# Mutating a nanobody against a bacterial response regulator

The starting design is a nanobody that lays its CDR3 loop along a strand of a bacterial response regulator and reaches the neighbouring helices.

Target sequence: MAEAKPRVLVVDDDPDLLDLVQRSLSAYGFDVQTHTSALGVSNIVRASEPDFVLIDVNFPALKGDKVVGLARQYAPPGTRFILYSASDEAKLRSLAIASGADGYISKSVQGAELAQKLNAMRLKPRPASPNRNPSPVES

Starting nanobody: EVQLVESGGGLVQPGGSLTLSCAASGFTLSDDDMAWYRQAPGKKRELVAFIDTGGSTAYMDSVKGRFTISRDNAKNSVYLQMNSLRAEDTAVYYCAADRKREGLISWGQGTLVTVSS

In silico complex, binder last:
């Protein structure tokens, strides 16, 4: 049986980036949806049930732990929230941990390499509830 | 299955010592930056100690000189030696792996350290 395309939501306020990522991931077999605002992410996640959410951290008004935490409540258990940013690695790691994201990827990772990372994540089942990232701290 | 399992937590008197261990399975930690985090009830989770793949370390200010992070890649393990423990060190301690090749951060379930007279 043909498998459904993996679904990716990309959240970034840069429309040129969204267009580039959408074209490249679509070419590698992903079903890509884009969104330009931190507002409304929970509604999109509930409606589309993506396998991945790639979300920028340089987003105006983004409270990383709040947006990821709120959107996760409406996502299927297997959805992975990944910060996708140009920020340096130490800052990006710190923010991924603070936000409760499942991981992070640098925006220097694009095209085939990005698709390969997402495919590798998809083939590795998310651990059952007890081993997932601890709840975000209150701010 | 990818797991990090912490051990070595417990009850200790102020001024005492504990060694925390973190054993990895389902992946080889030699390619990953490793860290210990801690979280007390009602407080933010905070980085305690960090060690990169080359063995370079960093510590939060309040534990410098008292805590030492180390890794043993042959045993697929990371350790936190905690000396001169204080009541403020009471927390659940979590081992974390920054699995950069996979784009994921993996966490253990935590081990409780209580420092109490």
């Amino acid at each position: 049986m043909a498998e459904a395309k993996p679904r990716v939501l990309v959240v970034d306020d840069d429309p040129d980036l969204l267009d580039l990522v959408q074209r490249s991931l679509s070419a590698y077999g992903f079903d890509v949806q884009t969104h330009t605002s931190a507002l409304g992410v929970s509604n999109i996640v509930r409606a589309s049930e993506p396998d991945f959410v790639l979300i920028d951290v340089n987003f105006p008004a983004l409270k990383g732990d709040k947006v990821v935490g709120l959107a996760r409540q409406y996502a299927p258990p297997g959805t992975r929230f990944i910060l996708y940013s140009a920020s340096d690695e130490a800052k990006l790691r710190s923010l991924a941990i603070a936000s409760g994201a499942d991981g992070y990827i640098s925006k220097s990772v694009q095209g085939a390499e990005l698709a390969q990372k997402l495919n590798a994540m998809r083939l590795k089942p998310r651990p059952a509830s007890p081993n997932r990232n601890p709840s975000p701290v209150e701010s | 299955e990818v797991q990090l399992v912490e051990s070595g937590g417990g009850l200790v008197q102020p001024g005492g010592s504990l060694t925390l261990s973190c054993a990895a399975s389902g992946f080889t930690l030699s390619d990953d930056d490793m860290a210990w985090y801690r979280q007390a009830p009602g407080k933010k989770r905070e980085l305690v100690a960090f060690i990169d793949t080359g063995g370079s370390t960093a510590y939060m200010d309040s534990v410098k000189g008292r805590f030492t992070i180390s890794r043993d890649n042959a045993k697929n393990s990371v350790y936190l030696q905690m000396n001169s423990l204080r009541a403020e060190d009471t927390a659940v301690y979590y081992c974390a792996a920054d699995r950069k090749r996979e784009g994921l951060i993996s966490w253990g379930q935590g081990t409780l350290v209580t420092v109490s007279s």

Numbering is sequential along each chain and follows no antibody scheme. All structures and outcomes here come from computation, not measurement.

Binder G103 and I105 form backbone hydrogen bonds with target Y104 and D102, respectively, while binder Y37, I105 and W107 gather around target I97. Salt bridges join binder D33 and D98 to target R93, binder K100 to target E89, and binder E102 to target K124. Each variant is compared with the parent sequence, the best design so far.

## L29I and K100R

With L29I in CDR1 and K100R in CDR3, predicted affinity is lower. Binder L29 has no lasting target contact, whereas K100 pairs with target E89. The variant cannot be placed reliably, so its contacts offer no explanation, and the parent sequence stays.

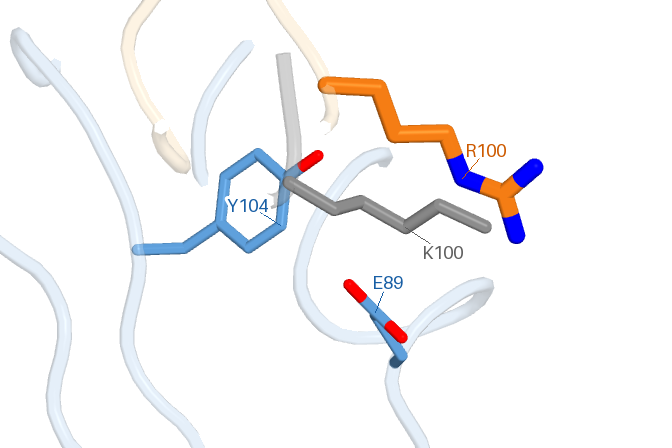
K100R beside target E89 and Y104, with the old side chain gray, the new one orange and target residues blue. Only one of the repeated predictions is pictured each time, with dashes for its possible hydrogen bonds; a bond that most other predictions lack is treated as absent in the text.

## R101K and G103R

The CDR3 mutations R101K and G103R give a predicted loss. Both original residues bond through their backbones, to target K117 and Y104 respectively. Arginine may be too bulky to replace glycine here, but there is no dependable model to confirm this.

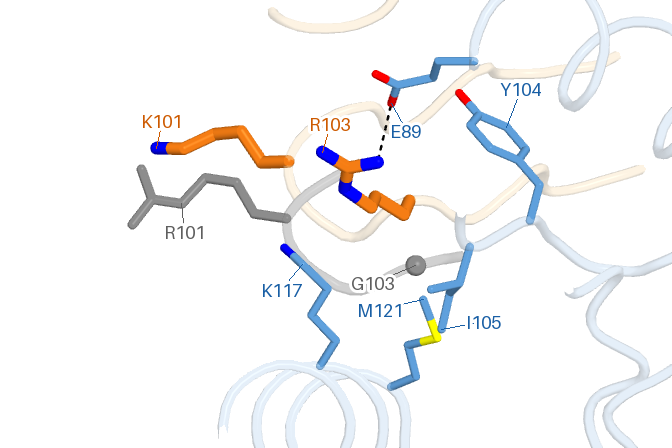
G103R and R101K with target E89, Y104, I105, K117 and M121.

## D52S, E102L, G103N and L104M

Combining D52S in CDR2 with E102L, G103N and L104M in CDR3 brings a predicted gain. Binder N103 keeps the backbone bond to target Y104, rests against that residue, and adds hydrogen bonds to target E89 and K117. Its amide can both donate and accept, which suits these oppositely charged neighbours.

Binder M104 lies against target M121, L102 gives up the salt bridge to target K124, and position 52 still lacks a partner. The nanobody shifts: its W107 gains contacts with target G100 and A101, while its D33 and F50 leave target R93. The asparagine plausibly contributes, but no mutation is isolated. All four enter the parent sequence.

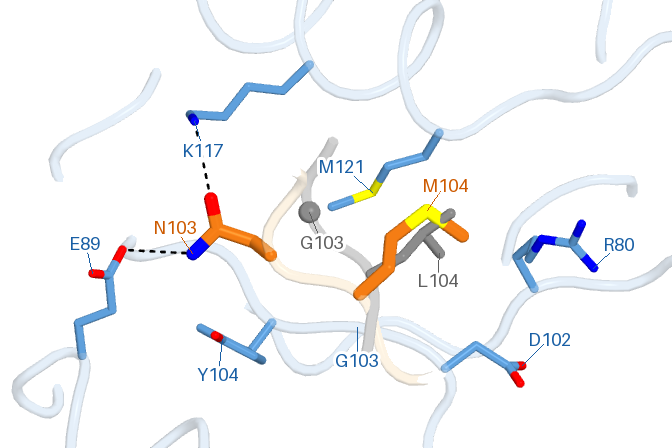
G103N and L104M with target E89, Y104, K117 and M121.

## D98K and N103S

Predicted affinity is much lower with D98K and N103S, and no reliable pose emerges. Lysine replaces the acidic partner of target R93 with a like charge, and serine may be too short to reach both target E89 and K117. Either could be responsible.

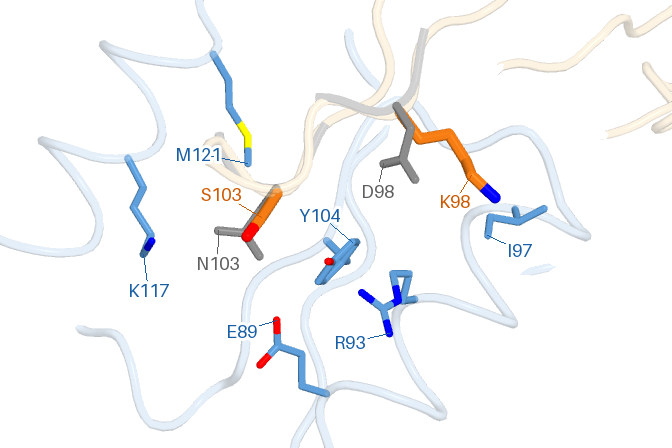
D98K and N103S with target E89, R93, Y104 and K117.

## N103G and M104L

The reversions N103G and M104L cause a large predicted loss and leave the binding geometry uncertain. Glycine has no side chain to offer target E89 or K117, and leucine is less flexible than the methionine lying against target M121. At least one of the replaced residues appears to matter.

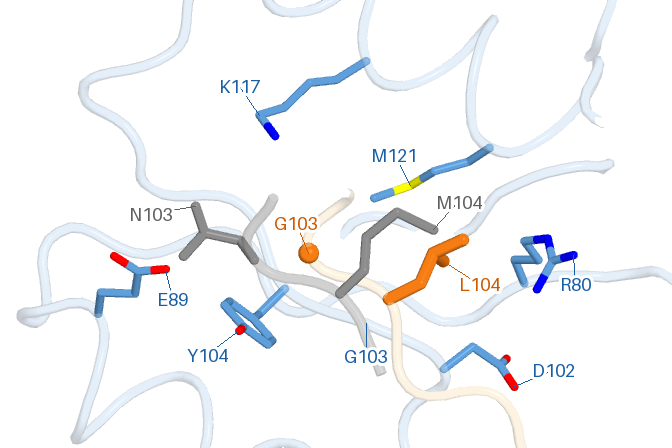
N103G and M104L with target E89, Y104, K117 and M121.

## L102W and N103E

Together, L102W and N103E sharply lower predicted affinity. Binder L102 only brushes target A120 and M121, and tryptophan demands more room. Glutamate at binder position 103 loses the amide's hydrogen-bond donor and may repel target E89. Without a trustworthy pose, both explanations remain inferences.

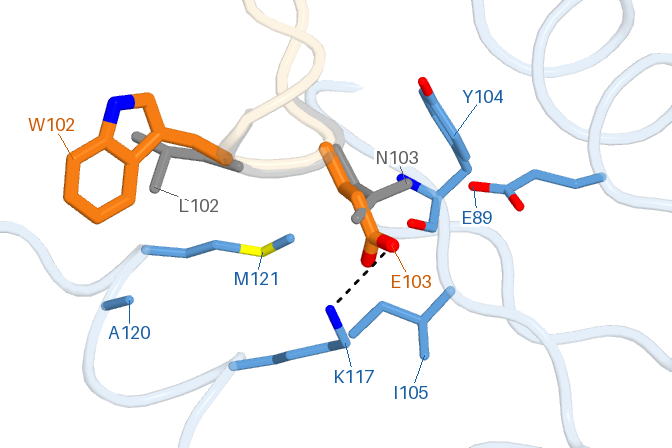
L102W and N103E with target E89, K117, A120 and M121.

## L102Y and I105D

A large predicted loss follows L102Y and I105D. Binder L102 is peripheral, but I105 nestles against target A96, I97 and Y104. Burying a charge in this hydrophobic patch is probably costly, although the variant has no settled placement and the tyrosine may contribute.

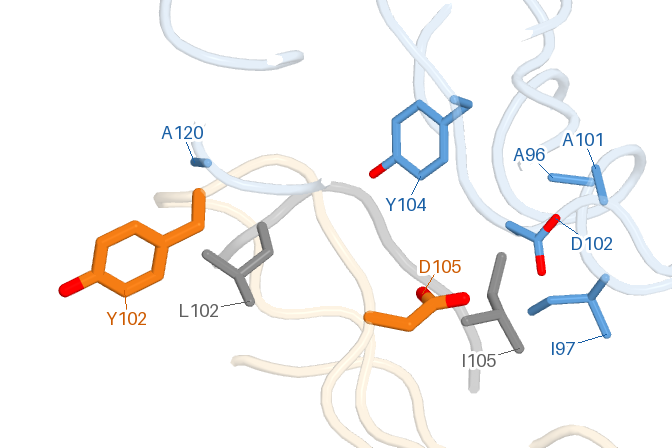
L102Y and I105D with target A96, I97, Y104 and A120.

## L102V and N103E

With L102V and N103E, predicted affinity is much lower, and the pose is unresolved. Glutamate at binder position 103 has now fared poorly beside both a large and a small neighbour. This suggests, without proving, that an acid is unwelcome near target E89.

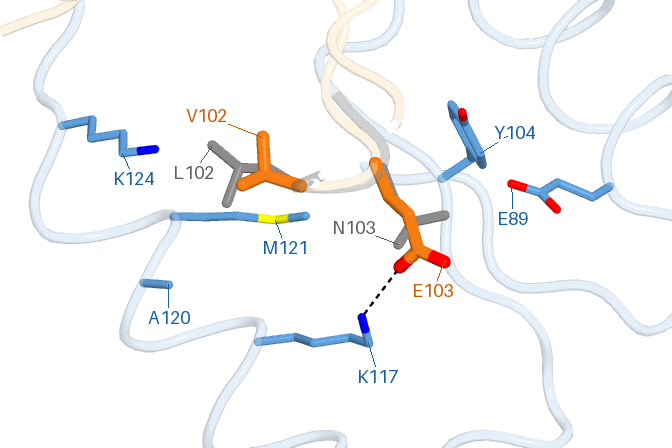
L102V and N103E with target E89, K117, A120 and M121.

## A58K

The single CDR2 mutation A58K yields a predicted gain. Neither alanine nor lysine touches the target consistently, so the contacts do not explain the result. The parent sequence now carries K58.

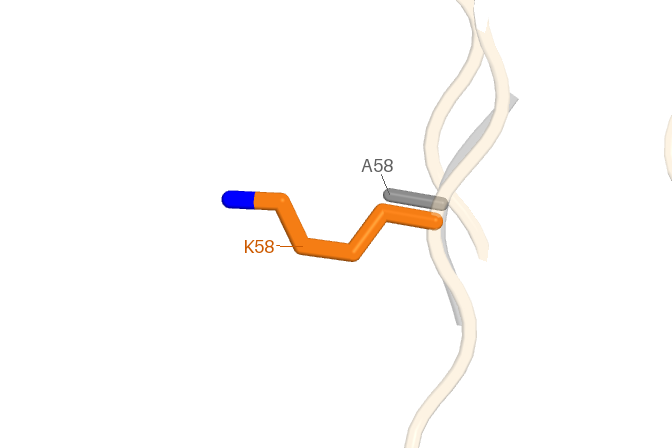
A58K, with no target residue near enough to be drawn.

## N103G and M104L in the K58 background

Applied to this parent sequence, N103G and M104L lower predicted affinity. Binder G103 retains the backbone bond to target Y104, and binder L104 meets target R80 and M121 as methionine does. What disappears is asparagine's packing against target Y104 and its hydrogen bonds to target E89 and K117, making N103G the likelier cause.

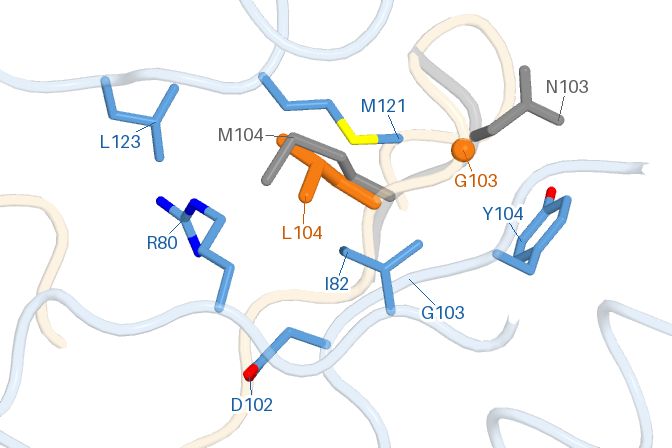
N103G and M104L with target R80, D102, Y104 and M121.

## M104Y

On its own, M104Y produces a predicted loss. The tyrosine preserves contact with target R80 and M121, hydrogen-bonds to that arginine and also touches target D102. These added contacts do not account for the outcome; perhaps flexible methionine fits better than a rigid ring.

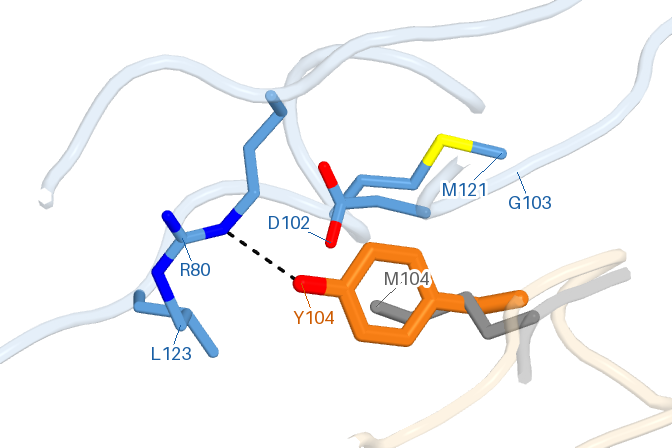
M104Y with target R80, D102 and M121.

## D98K, K100Q, M104W and I105R

Predicted affinity falls steeply with D98K, K100Q, M104W and I105R, and the complex cannot be modelled with confidence. Binder K100 only grazes the target in the parent sequence. The other mutations remove the acid paired with target R93, add bulk near target M121 and bring charge to target A96 and I97. Any of these could hurt.

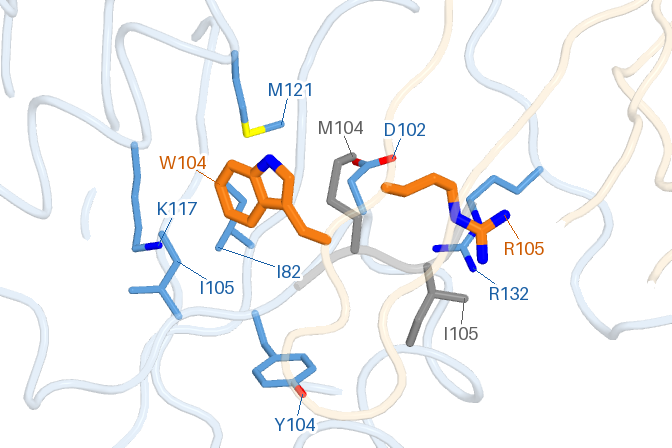
M104W and I105R with target I82, D102, Y104 and M121.

## D98N, L102I, N103T and I105H

The set D98N, L102I, N103T and I105H gives a large predicted loss. Apart from a conservative swap at binder position 102, it neutralizes the partner of target R93, shortens the side chain reaching target E89 and K117, and puts a polar ring by target I97. No credible pose helps to separate these effects.

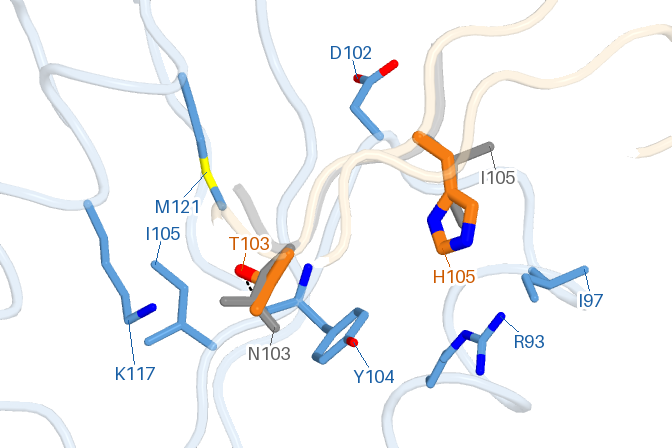
N103T and I105H with target I97, D102, Y104 and K117.

## S52T, K100R, N103G and M104L

For S52T, K100R, N103G and M104L, predicted affinity is far lower. The nanobody shifts, its position 103 loses the hydrogen bonds to target E89 and K117, and its L104 keeps target M121 but leaves target R80. Binder R100 approaches the like charge of target R93, while binder T52 has no regular partner. The result agrees with the earlier variants carrying both reversions.

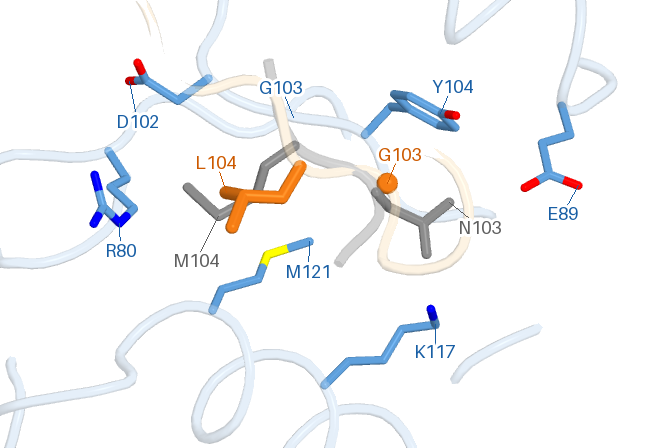
N103G and M104L with target R80, E89, K117 and M121.

## D32L and K100R

Pairing D32L in CDR1 with K100R makes predicted affinity higher. Binder position 32 makes no persistent contact before or after. Binder R100 now lies against target R93, which lysine only skims. Arginines can stack despite their shared charge, but K100R also appears in two variants with predicted losses, so it cannot be credited alone. Both mutations join the parent sequence.

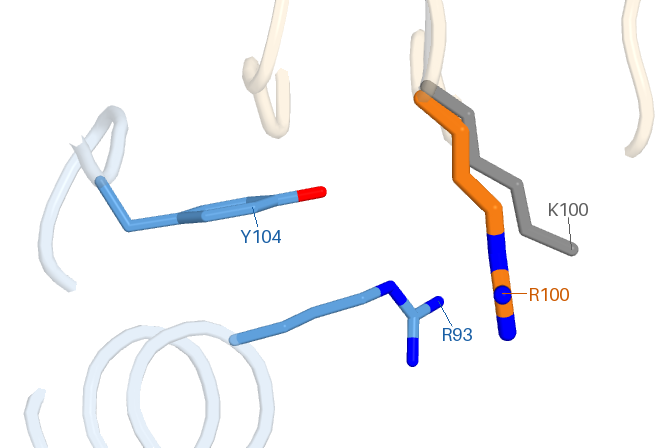
K100R with target R93 and Y104.

## N103I

N103I alone leads to a large predicted loss. Isoleucine maintains the backbone bond to target Y104 and contacts target Y104, I105, K117 and M121, but cannot hydrogen-bond to target E89 or K117. This variant isolates the position and suggests that extra hydrophobic contact cannot replace the amide's polar bonds.

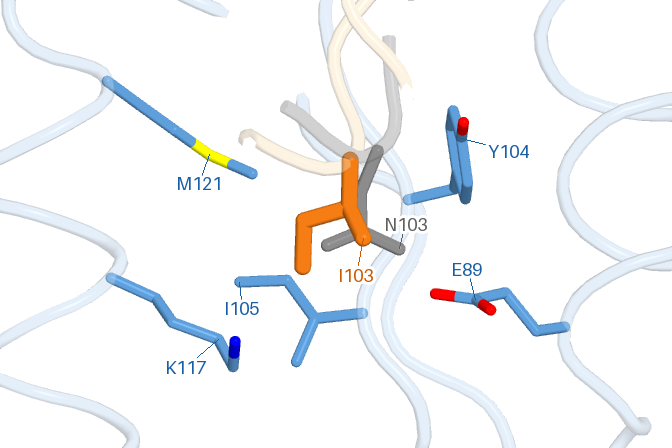
N103I with target E89, Y104, I105, K117 and M121.

## The resulting design

The best design carries D32L, D52S, A58K, K100R, E102L, G103N and L104M. Its predicted affinity is much higher than that of the starting design, and its interface is modelled with moderate confidence.

Final nanobody: EVQLVESGGGLVQPGGSLTLSCAASGFTLSDLDMAWYRQAPGKKRELVAFISTGGSTKYMDSVKGRFTISRDNAKNSVYLQMNSLRAEDTAVYYCAADRRRLNMISWGQGTLVTVSS

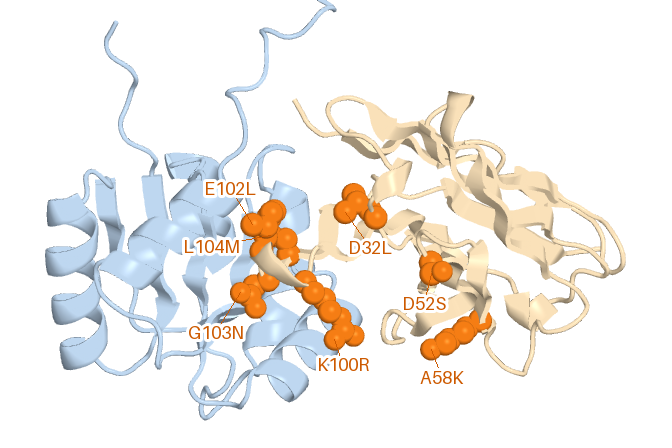
The whole final complex, with the target pale blue, the binder pale orange and side chains that differ from the start as orange spheres.

## What this target wants from a binder

The predictions favor a CDR3 whose positions 103 and 105 pair with the backbone of target Y104 and D102. The clearest side-chain preference is asparagine at binder position 103, bonding to target E89 and K117. At binder position 104, methionine is favored over tyrosine against target R80 and M121.

Combined mutations suggest keeping an acid at binder position 98 for target R93, and a hydrophobic residue at 105 for target A96, I97 and Y104. Binder Y37 and W107, never varied, also cover target I97. Binder L32, K58 and R100 accompany predicted gains for less clear reasons.

The predictions argue against isoleucine at binder position 103 and tyrosine at 104. Less directly, they discourage glycine or glutamate at 103, a positive charge at 98, and charged or polar side chains at 105.